# Designing a helical minibinder against a bacterio-opsin activator-like protein

## The starting design

The target was a bacterio-opsin activator-like protein from Halorhabdus; the sequence used may be one domain of it. The structures and outcomes below were all computed by a structure prediction model, and none has been tested in the laboratory.

Target sequence: MSLVCDFTLGGDALPLTDVAATVSGTVHVERVIADRPHNPHIIVTGEGISPKHLETAMANGTRVRDVVRLESSFEATRFRITIDQPVPAVYERLVSLRTYPEGATITETGWRTRVQFATRDDLLSFRNTCQEMSVKFHLHRLFQSDSDDIDEYGLTAQQHNALAVAYDEGYFEIPREATLEDLADELDTTTSALSELLRRGQRRLVGRTVAALEGT

Starting binder sequence: NSIKMLVDLWLELMYEEVEEQKEDGEDPEIVKKKQDFLDKFEKEYEKKGDDVDDEFFDEMEDEYYKKFD

Folding the sequences together gives this model.
Amino acid sequence: MSLVCDFTLGGDALPLTDVAATVSGTVHVERVIADRPHNPHIIVTGEGISPKHLETAMANGTRVRDVVRLESSFEATRFRITIDQPVPAVYERLVSLRTYPEGATITETGWRTRVQFATRDDLLSFRNTCQEMSVKFHLHRLFQSDSDDIDEYGLTAQQHNALAVAYDEGYFEIPREATLEDLADELDTTTSALSELLRRGQRRLVGRTVAALEGT
Amino acid sequence: NSIKMLVDLWLELMYEEVEEQKEDGEDPEIVKKKQDFLDKFEKEYEKKGDDVDDEFFDEMEDEYYKKFD
């Protein structure tokens, strides 16, 4: 089993946080291309930001060498940004640990990402690198994952059971085949407790699927 | 791979995070509230012993972030 860690990295050494602050928005990172000895490239899109506003902000960004608008998709305008600095040591640590980041988002507070670490010691090693490099590490979520299991979404056992029973009894059907009261009676719990379990489980699923960061 | 390993790891990370915030000049009253929360959580965790489950951890994690984020 591995550890899934959702965290934000902050600090002056991290690129594009000034850009995110300027546009008061979220910058989605599709890819980081760290091809030494070359300067790193970052492929991004904006959320809630006009492409023109984002492009202007990036062109004025600290440590931004070049901005290239990529000819792509009606869904979003993509940009390739060349960073006029070496890859941060914290990124190199993630690569050396063979982690599998699930994408990232950048806001004025920093880089938020979700990373799967093979062991607890790998996670602690990464956190220690952050401290050594004066990069702030802010933890949002920690859970274990089994890649062969439905628990890959970080559901508790009760949340998983509540969702499975709800699905099997037709709570999610249109028209509904079971009411919340029917399920609460079956699970020997109250409707308020069951409603909370379902909502917490649904939040985890939505966060892992629809709202997930674009990884690879 | 028990829930206890996960809770122990979370506590270690959170205590270190709060200490870093203190060194960075975070409001001392906020730092104390975070420390008091972690201390209370740790005591509840120790009292539960082998009864600790993933719902306990899930709820305490959410409660911390709801209060301090």
């Amino acid at each position: 089993m591995s550890l899934v860690c959702d965290f934000t990295l902050g600090g002056d050494a991290l690129p594009l946080t000034d850009v995110a602050a300027t546009v008061s928005g979220t910058v989605h990172v599709e890819r980081v291309i760290a091809d030494r000895p070359h300067n790193p490239h970052i492929i991004v899109t904006g959320e809630g930001i006009s492409p023109k506003h984002l492009e202007t902000a990036m062109a004025n960004g600290t440590r931004v060498r070049d901005v290239v608008r990529l000819e792509s998709s009606f869904e979003a305008t993509r940009f390739r940004i060349t960073i006029d600095q070496p890859v941060p040591a914290v990124y190199e640590r993630l690569v050396s640990l063979r982690t599998y980041p699930e994408g990232a988002t950048i806001t004025e507070t920093g880089w938020r990402t979700r990373v799967q670490f093979a062991t607890r010691d790998d996670l602690l090693s990464f956190r220690n690198t952050c401290q050594e490099m004066s990069v702030k590490f802010h933890l949002h979520r920690l859970f274990q994952s089994d890649s062969d299991d439905i628990d890959e979404y970080g559901l508790t056992a009760q949340q998983h059971n509540a969702l499975a029973v709800a699905y099997d009894e037709g709570y999610f059907e249109i028209p509904r085949e079971a009411t919340l009261e029917d399920l609460a009676d079956e699970l020997d719990t109250t409707t308020s407790a069951l409603s909370e379990l379902l909502r917490r489980g649904q939040r985890r699923l939505v966060g892992r699927t629809v709202a997930a960061l674009e990884g690879t | 791979n028990s829930i206890k390993m996960l809770v122990d790891l979370w506590l270690e990370l959170m205590y270190e995070e709060v200490e870093e915030q203190k060194e960075d000049g975070e409001d001392p009253e906020i730092v104390k509230k975070k420390q008091d929360f972690l201390d209370k959580f740790e005591k509840e965790y120790e009292k539960k012993g082998d009864d600790v489950d993933d719902e306990f951890f899930d709820e305490m994690e959410d409660e911390y972030y709801k209060k301090f984020d």

The binder lay across a target strand running from K136 to Q144 and a neighbouring helix that includes R120, L123, L124 and R127. From its first helix, L6, L9, W10, L13 and M14 supplied greasy contacts, E12 paired with target R120, and E17 hydrogen-bonded to target H138. From its third helix, D58 and E61 formed salt bridges with target R141, while Y65 lay against target L139 and H140. Each design below changed the running best, which was replaced only when a design was predicted to be better.

## E20Y and E59D

E20Y with E59D was predicted to be binding-neutral, so the running best stayed the starting design. On helix 1, E20 had only grazed target F137, and Y20 settled against nothing. On helix 3, D59 gained a salt bridge with target R200, but D58 lost a backbone hydrogen bond to that same arginine. These small exchanges may have offset each other.

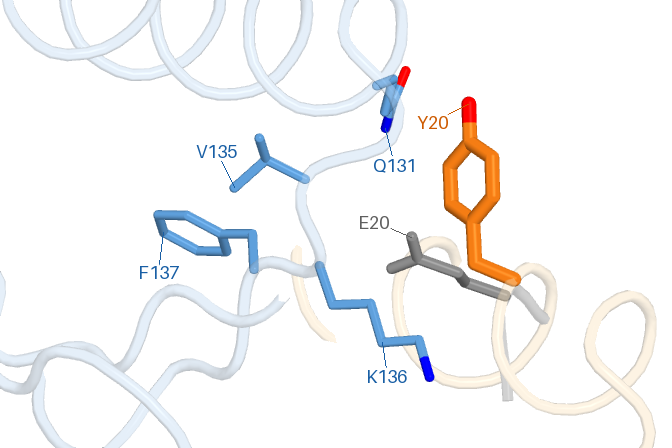
Close-up of E20Y near target residues Q131, V135, K136 and F137, with the old side chain gray, the new one orange and the target's residues blue. Throughout, dashed lines are the polar contacts of just the one model drawn; the discussion ignores those that don't recur across predictions.

## E12S and E59D

E12S and E59D in the binder were expected to leave affinity for the target intact, and the starting design was kept. E12, on helix 1, had paired with target R120 and rested on target L124; the short S12 did neither. D59 again formed a salt bridge with target R200, which may have compensated for the lost charge pair.

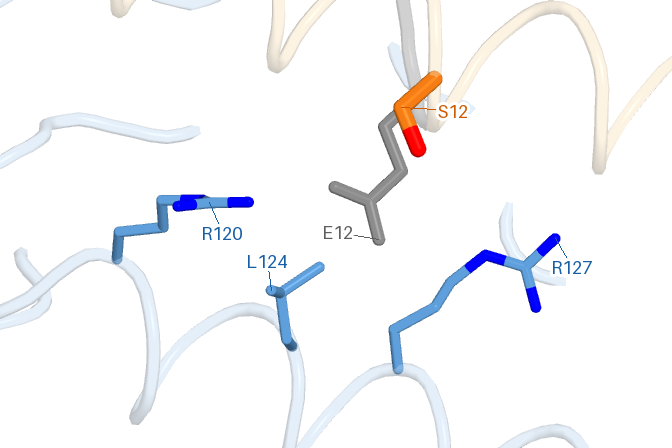
Close-up of E12S near target residues R120, L124 and R127.

## D54E and E59M

According to the prediction, D54E and E59M made the binder no better or worse at holding the target. The running best was unchanged. Both positions are on helix 3. E54 kept its predecessor's contact with target T156 and hydrogen bond to the backbone of target A157, as might be expected when the acid is preserved. M59 touched target R200 as lightly as E59 had.

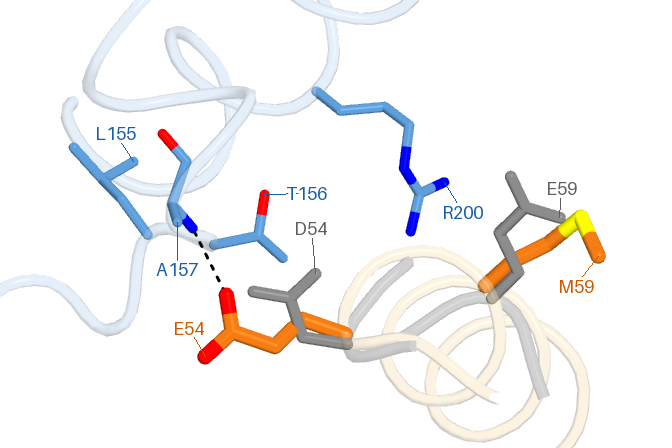
Close-up of D54E and E59M near target residues L155, T156, A157 and R200.

## L6E and L13F

There was reason to expect that L6E with L13F made binding to the target weaker, and the pair was dropped. On helix 1, L6 had rested on target L142 and F143. E6 left L142 and hydrogen-bonded to the backbone of target Q144. F13 touched more greasy residues than L13 had, adding target L124 and F137. Placing a charge where a greasy side chain had been is one plausible cause, though the two substitutions were not separated.

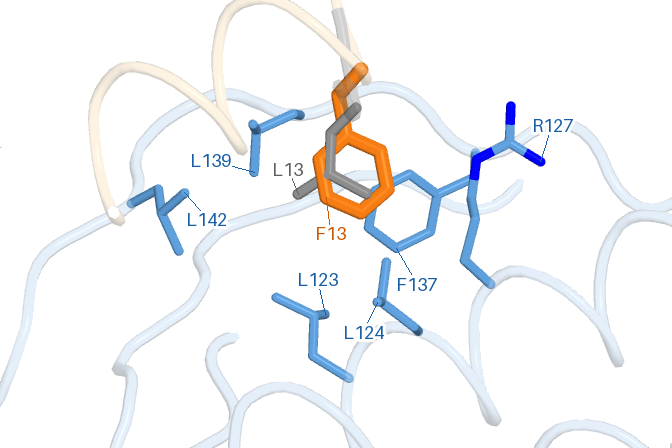
Close-up of L13F near target residues L123, L124, R127, F137, L139 and L142.

## E16R and E17D

E16R with E17D was predicted to be neutral for binding, and the starting design remained the running best. R16, on helix 1, hydrogen-bonded to target N128 and Q131 but sat near the like charge of target R127. D17 gave up E17's hydrogen bond to target H138 and formed a salt bridge with R127 instead. New polar contacts may have balanced the lost ones.

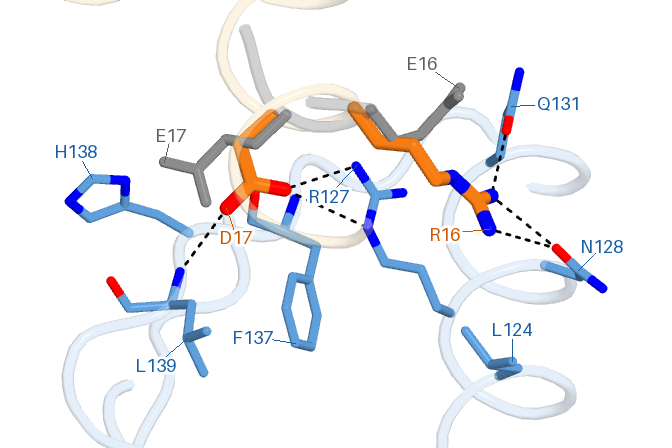
Close-up of E17D and E16R near target residues L124, R127, N128, Q131, F137, H138 and L139.

## E16Q and E61Q

E16Q and E61Q in the binder were expected to raise affinity for the target, and both were carried forward in a new running best. E16 had only brushed target R127 and Q131; Q16 lay against R127 and hydrogen-bonded to Q131. On helix 3, Q61 lost E61's salt bridge with target R141 but kept its contact there and its hydrogen bond to the backbone of target L142. The uncharged amide at 16 may have suited polar Q131, but the gain belongs to the pair.

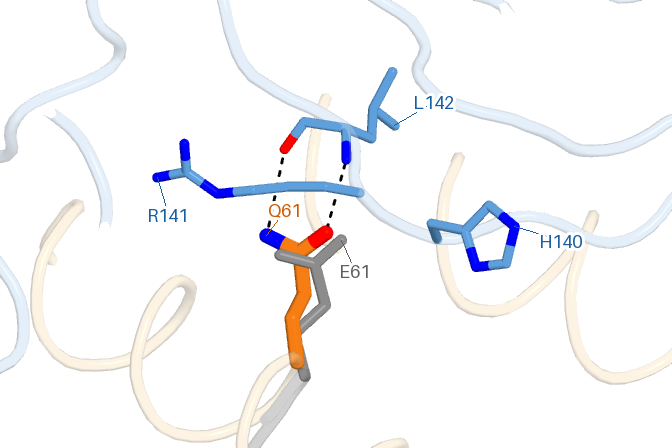
Close-up of E61Q near target residues H140, R141 and L142.

## L9F and E12W

According to the prediction, L9F and E12W made the binder much worse at holding the target, so neither was kept. F9 retained all of L9's contacts on helix 1 and added target L3. W12 still rested on target L124 but lost E12's salt bridge with target R120. Nearby, L13 left target L123 and Q16 left target R127. Two bulky aromatics may have disturbed their neighbours.

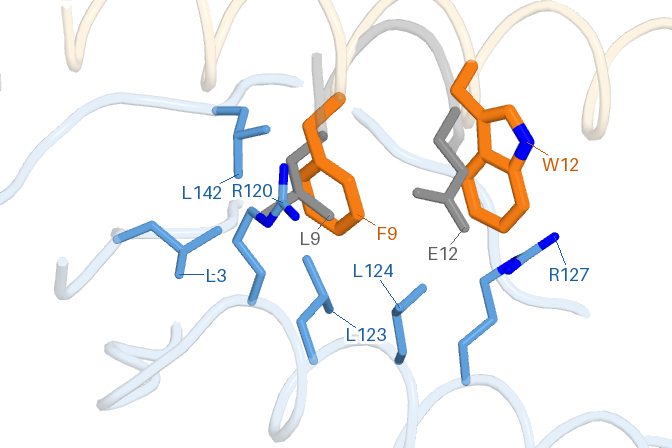
Close-up of L9F and E12W near target residues L3, R120, L123, L124, R127 and L142.

## L9T and Y65N

There was reason to expect that L9T with Y65N made binding to the target stronger, and the design became the running best. T9 gave up L9's contacts with target L123 and L124 but hydrogen-bonded to target R120 while still touching R120 and L142. On helix 3, N65 exchanged Y65's contacts with target L139 and H140 for a hydrogen bond to the backbone of H140. Small polar side chains may have fitted these spots better; their separate shares are unknown.

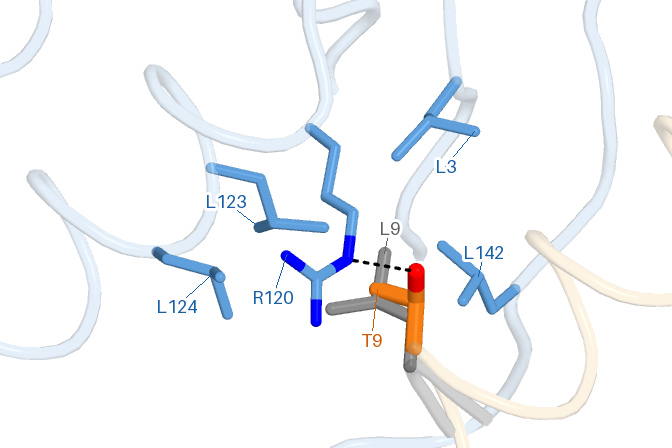
Close-up of L9T near target residues L3, R120, L123, L124 and L142.

## M14L and D69N

M14L with D69N was predicted to be binding-neutral, leaving the running best in place. L14 rested on target L139 just as M14 had on helix 1, and N69, in the closing loop, kept D69's hydrogen bond to target H138. Similar size at 14 and retained polarity at 69 probably explain the small effect.

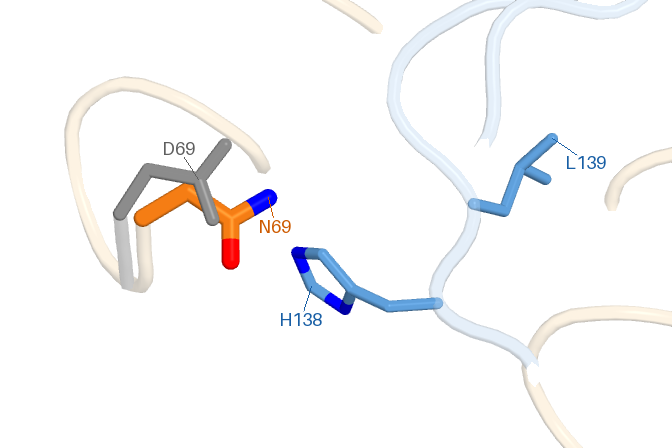
Close-up of D69N near target residues H138 and L139, with the old binder laid onto the new pose.

## Q16L and E20L

Q16L and E20L in the binder were expected to lower affinity for the target by a large margin, and the design was set aside. Q16 had hydrogen-bonded to target Q131, and E20 by now paired with target R127. L16 moved to target R120 and L142, L20 to target L124, R127 and L139, and the whole binder took up a different pose. Greasy side chains probably could not replace these polar contacts, though the pair was not separated.

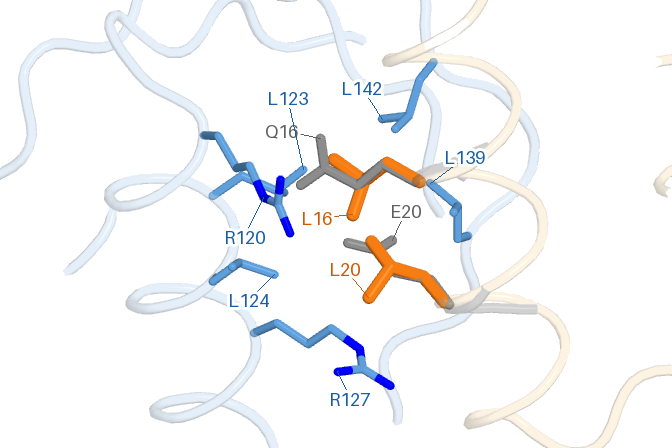
Close-up of E20L and Q16L near target residues R120, L123, L124, R127, L139 and L142, with the old binder laid onto the new pose.

## E19Q and D53T

According to the prediction, E19Q and D53T made the binder no better or worse at holding the target, and the running best stood. Position 19 is on helix 1 and position 53 in a loop. Neither had a lasting target contact before or after, which probably explains the result.

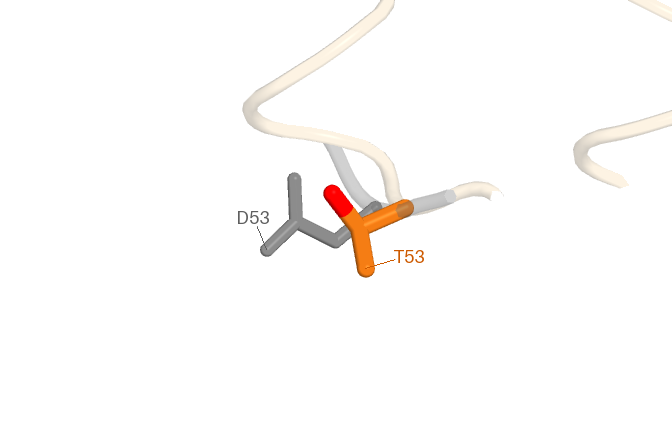
Close-up of D53T, where no target residue is close enough to be drawn.

## Y15R and F57H

There was reason to expect that Y15R with F57H made binding to the target neither stronger nor weaker, so the running best was retained. Position 15, on helix 1, had no lasting contact with either residue. On helix 3, F57 had lain against target L142; H57 hydrogen-bonded to that residue's backbone instead. One contact may have stood in for the other.

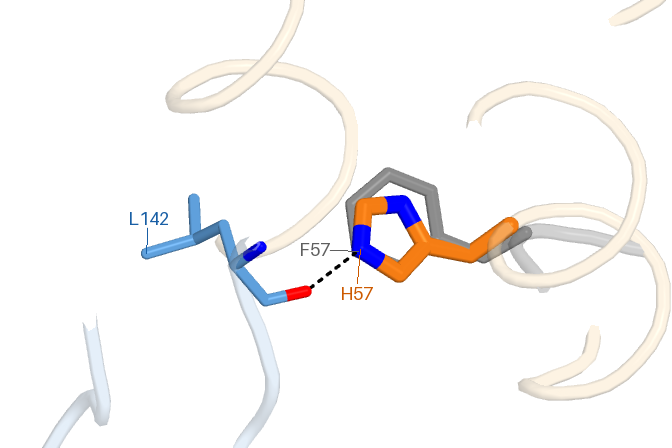
Close-up of F57H near target residue L142, with the old binder laid onto the new pose.

## M14L and E20Q

M14L with E20Q was predicted to be neutral for binding, and the running best did not change. L14 again rested on target L139. Q20 lost E20's salt bridge with target R127 and only grazed R127 and Q131. That loss seemed to cost little, perhaps because Q20 stayed polar.

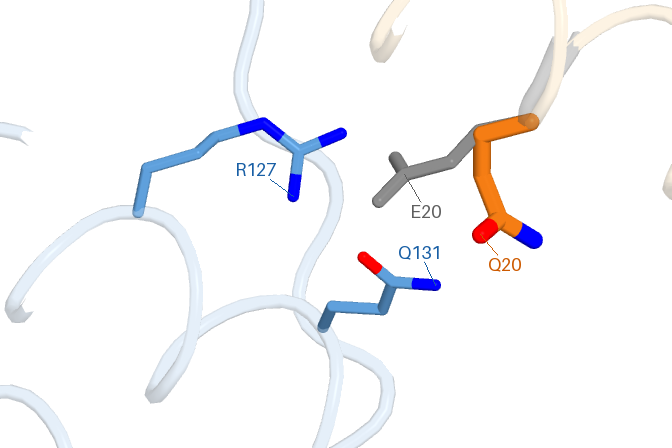
Close-up of E20Q near target residues R127 and Q131, with the old binder laid onto the new pose.

## T9Y and D62E

T9Y and D62E in the binder were expected to lower affinity for the target greatly, and both were rejected. Y9 lost T9's hydrogen bond to target R120 and its contact with target L142, resting on target M1, L3 and R120. On helix 3, E62 exchanged a salt bridge with target R141 for others with R200, R203 and R204. The bulk of Y9 may have displaced its neighbours, since M5, E12 and L13 each lost a contact.

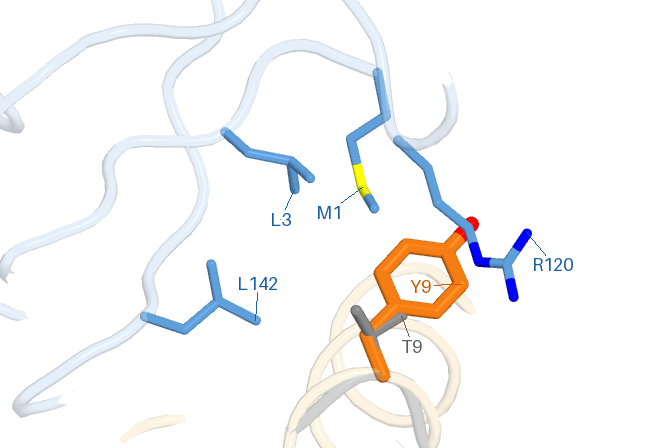
Close-up of T9Y near target residues M1, L3, R120 and L142, with the old binder laid onto the new pose.

## L6I and D69E

According to the prediction, L6I and D69E made the binder no better or worse at holding the target, and the running best was kept. I6 still touched target L142 and Q144, exchanging M1 and F143 for L3. E69 kept the hydrogen bond to target H138 and lay against it. Both substitutions preserved the side chain's character, a likely reason for the small effect.

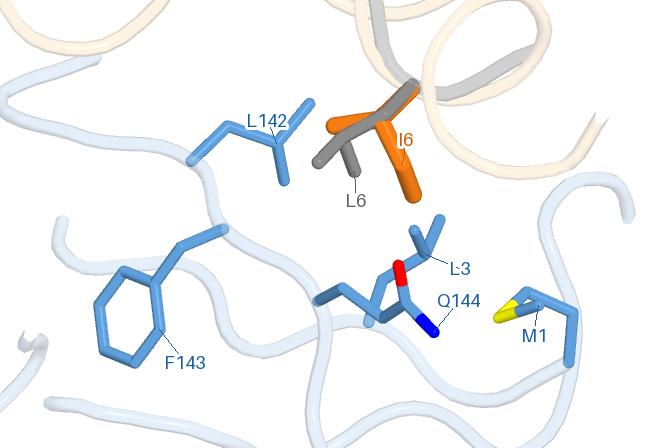
Close-up of L6I near target residues M1, L3, L142, F143 and Q144, with the old binder laid onto the new pose.

## E17K and E20V

There was reason to expect that E17K with E20V made binding to the target much weaker, and the pair was not kept. E17 had hydrogen-bonded to target H138 and to the backbone of target L139, and E20 had paired with target R127. K17 and V20 held no lasting contact, and the binder shifted on the target. Losing two acids beside a basic surface probably hurt.

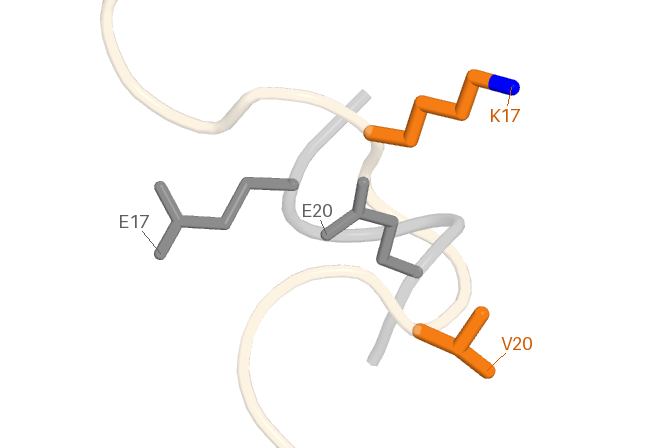
Close-up of E17K and E20V, where no target residue is close enough to be drawn, with the old binder laid onto the new pose.

## M14F and Q61E

M14F with Q61E was predicted to be a large loss for binding, and the running best survived. F14 still rested on target L139, and E61 regained the salt bridge with target R141. Elsewhere, E17 lost its hydrogen bond to the backbone of L139. The contacts do not account for so large a drop.

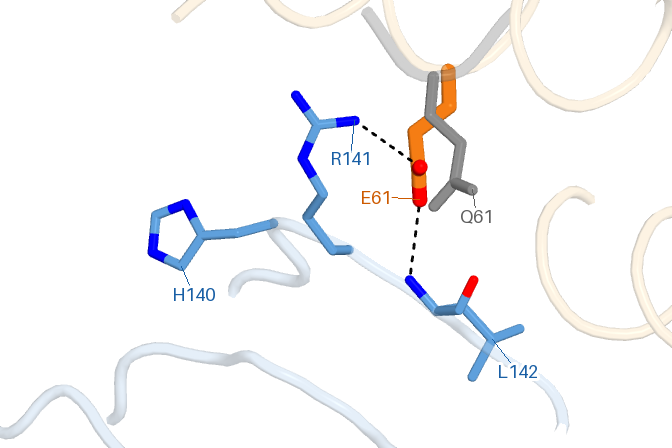
Close-up of Q61E near target residues H140, R141 and L142.

## E12Q and E20R

E12Q and E20R in the binder were expected to lower affinity for the target, and neither was adopted. Q12 kept a hydrogen bond to target R120 in place of E12's salt bridge. R20 lost the pairing with target R127 and sat against target K136, another positive charge. That repulsion is a plausible cause, though E17 also lost contacts with target H138 and L139.

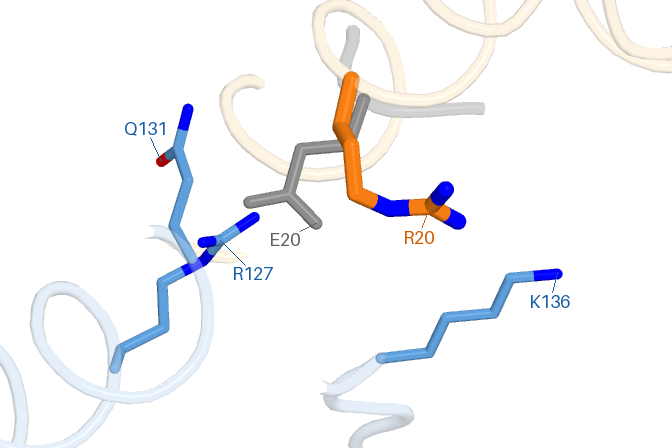
Close-up of E20R near target residues R127, Q131 and K136.

## The final design

The overall best was the design carrying E16Q, E61Q, L9T and Y65N, with a confidently predicted interface and much stronger expected binding than the starting design.

Final binder sequence: NSIKMLVDTWLELMYQEVEEQKEDGEDPEIVKKKQDFLDKFEKEYEKKGDDVDDEFFDEMQDEYNKKFD

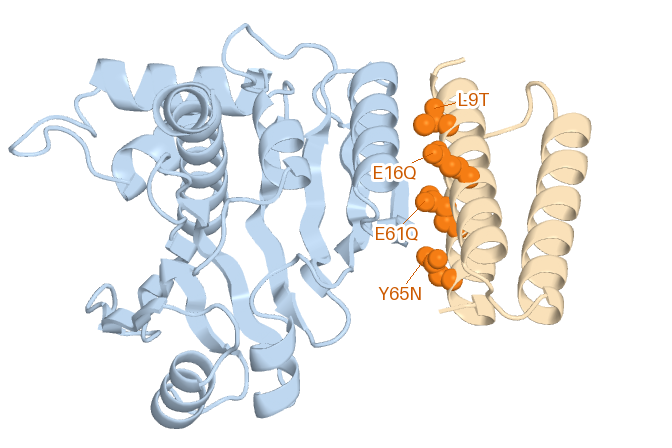
The whole final complex, with the target pale blue, the binder pale orange and the side chains that differ from the start shown as orange spheres.

## What this target wants from a binder

The predictions favor a first helix that is greasy at 6, 13 and 14, against target L139, L142 and their neighbours. Leucine or isoleucine served at 6, and methionine or leucine at 14. The losses with L6E, L13F and M14F all came in pairs, so blame remains uncertain.

At 9, the predictions favor small, polar threonine beside target R120; both designs with an aromatic there fared much worse, each with a second substitution. Glutamine is favored at 16, where it meets target R127 and Q131, and leucine looks risky. Acids at 17 and 20 suit the basic surface, although 20 also tolerated tyrosine and glutamine. Lysine at 17 and leucine, valine or arginine at 20 appeared only in losing pairs. Glutamate at 12 pairs with target R120, but serine was tolerated in the starting design, so that charge may not be essential.

On the third helix, the predictions favor glutamine at 61 and asparagine at 65, both reaching the target strand's backbone, and an acid at 58 facing target R141. Positions 15, 19 and 53, which lack lasting contacts, appear free to vary.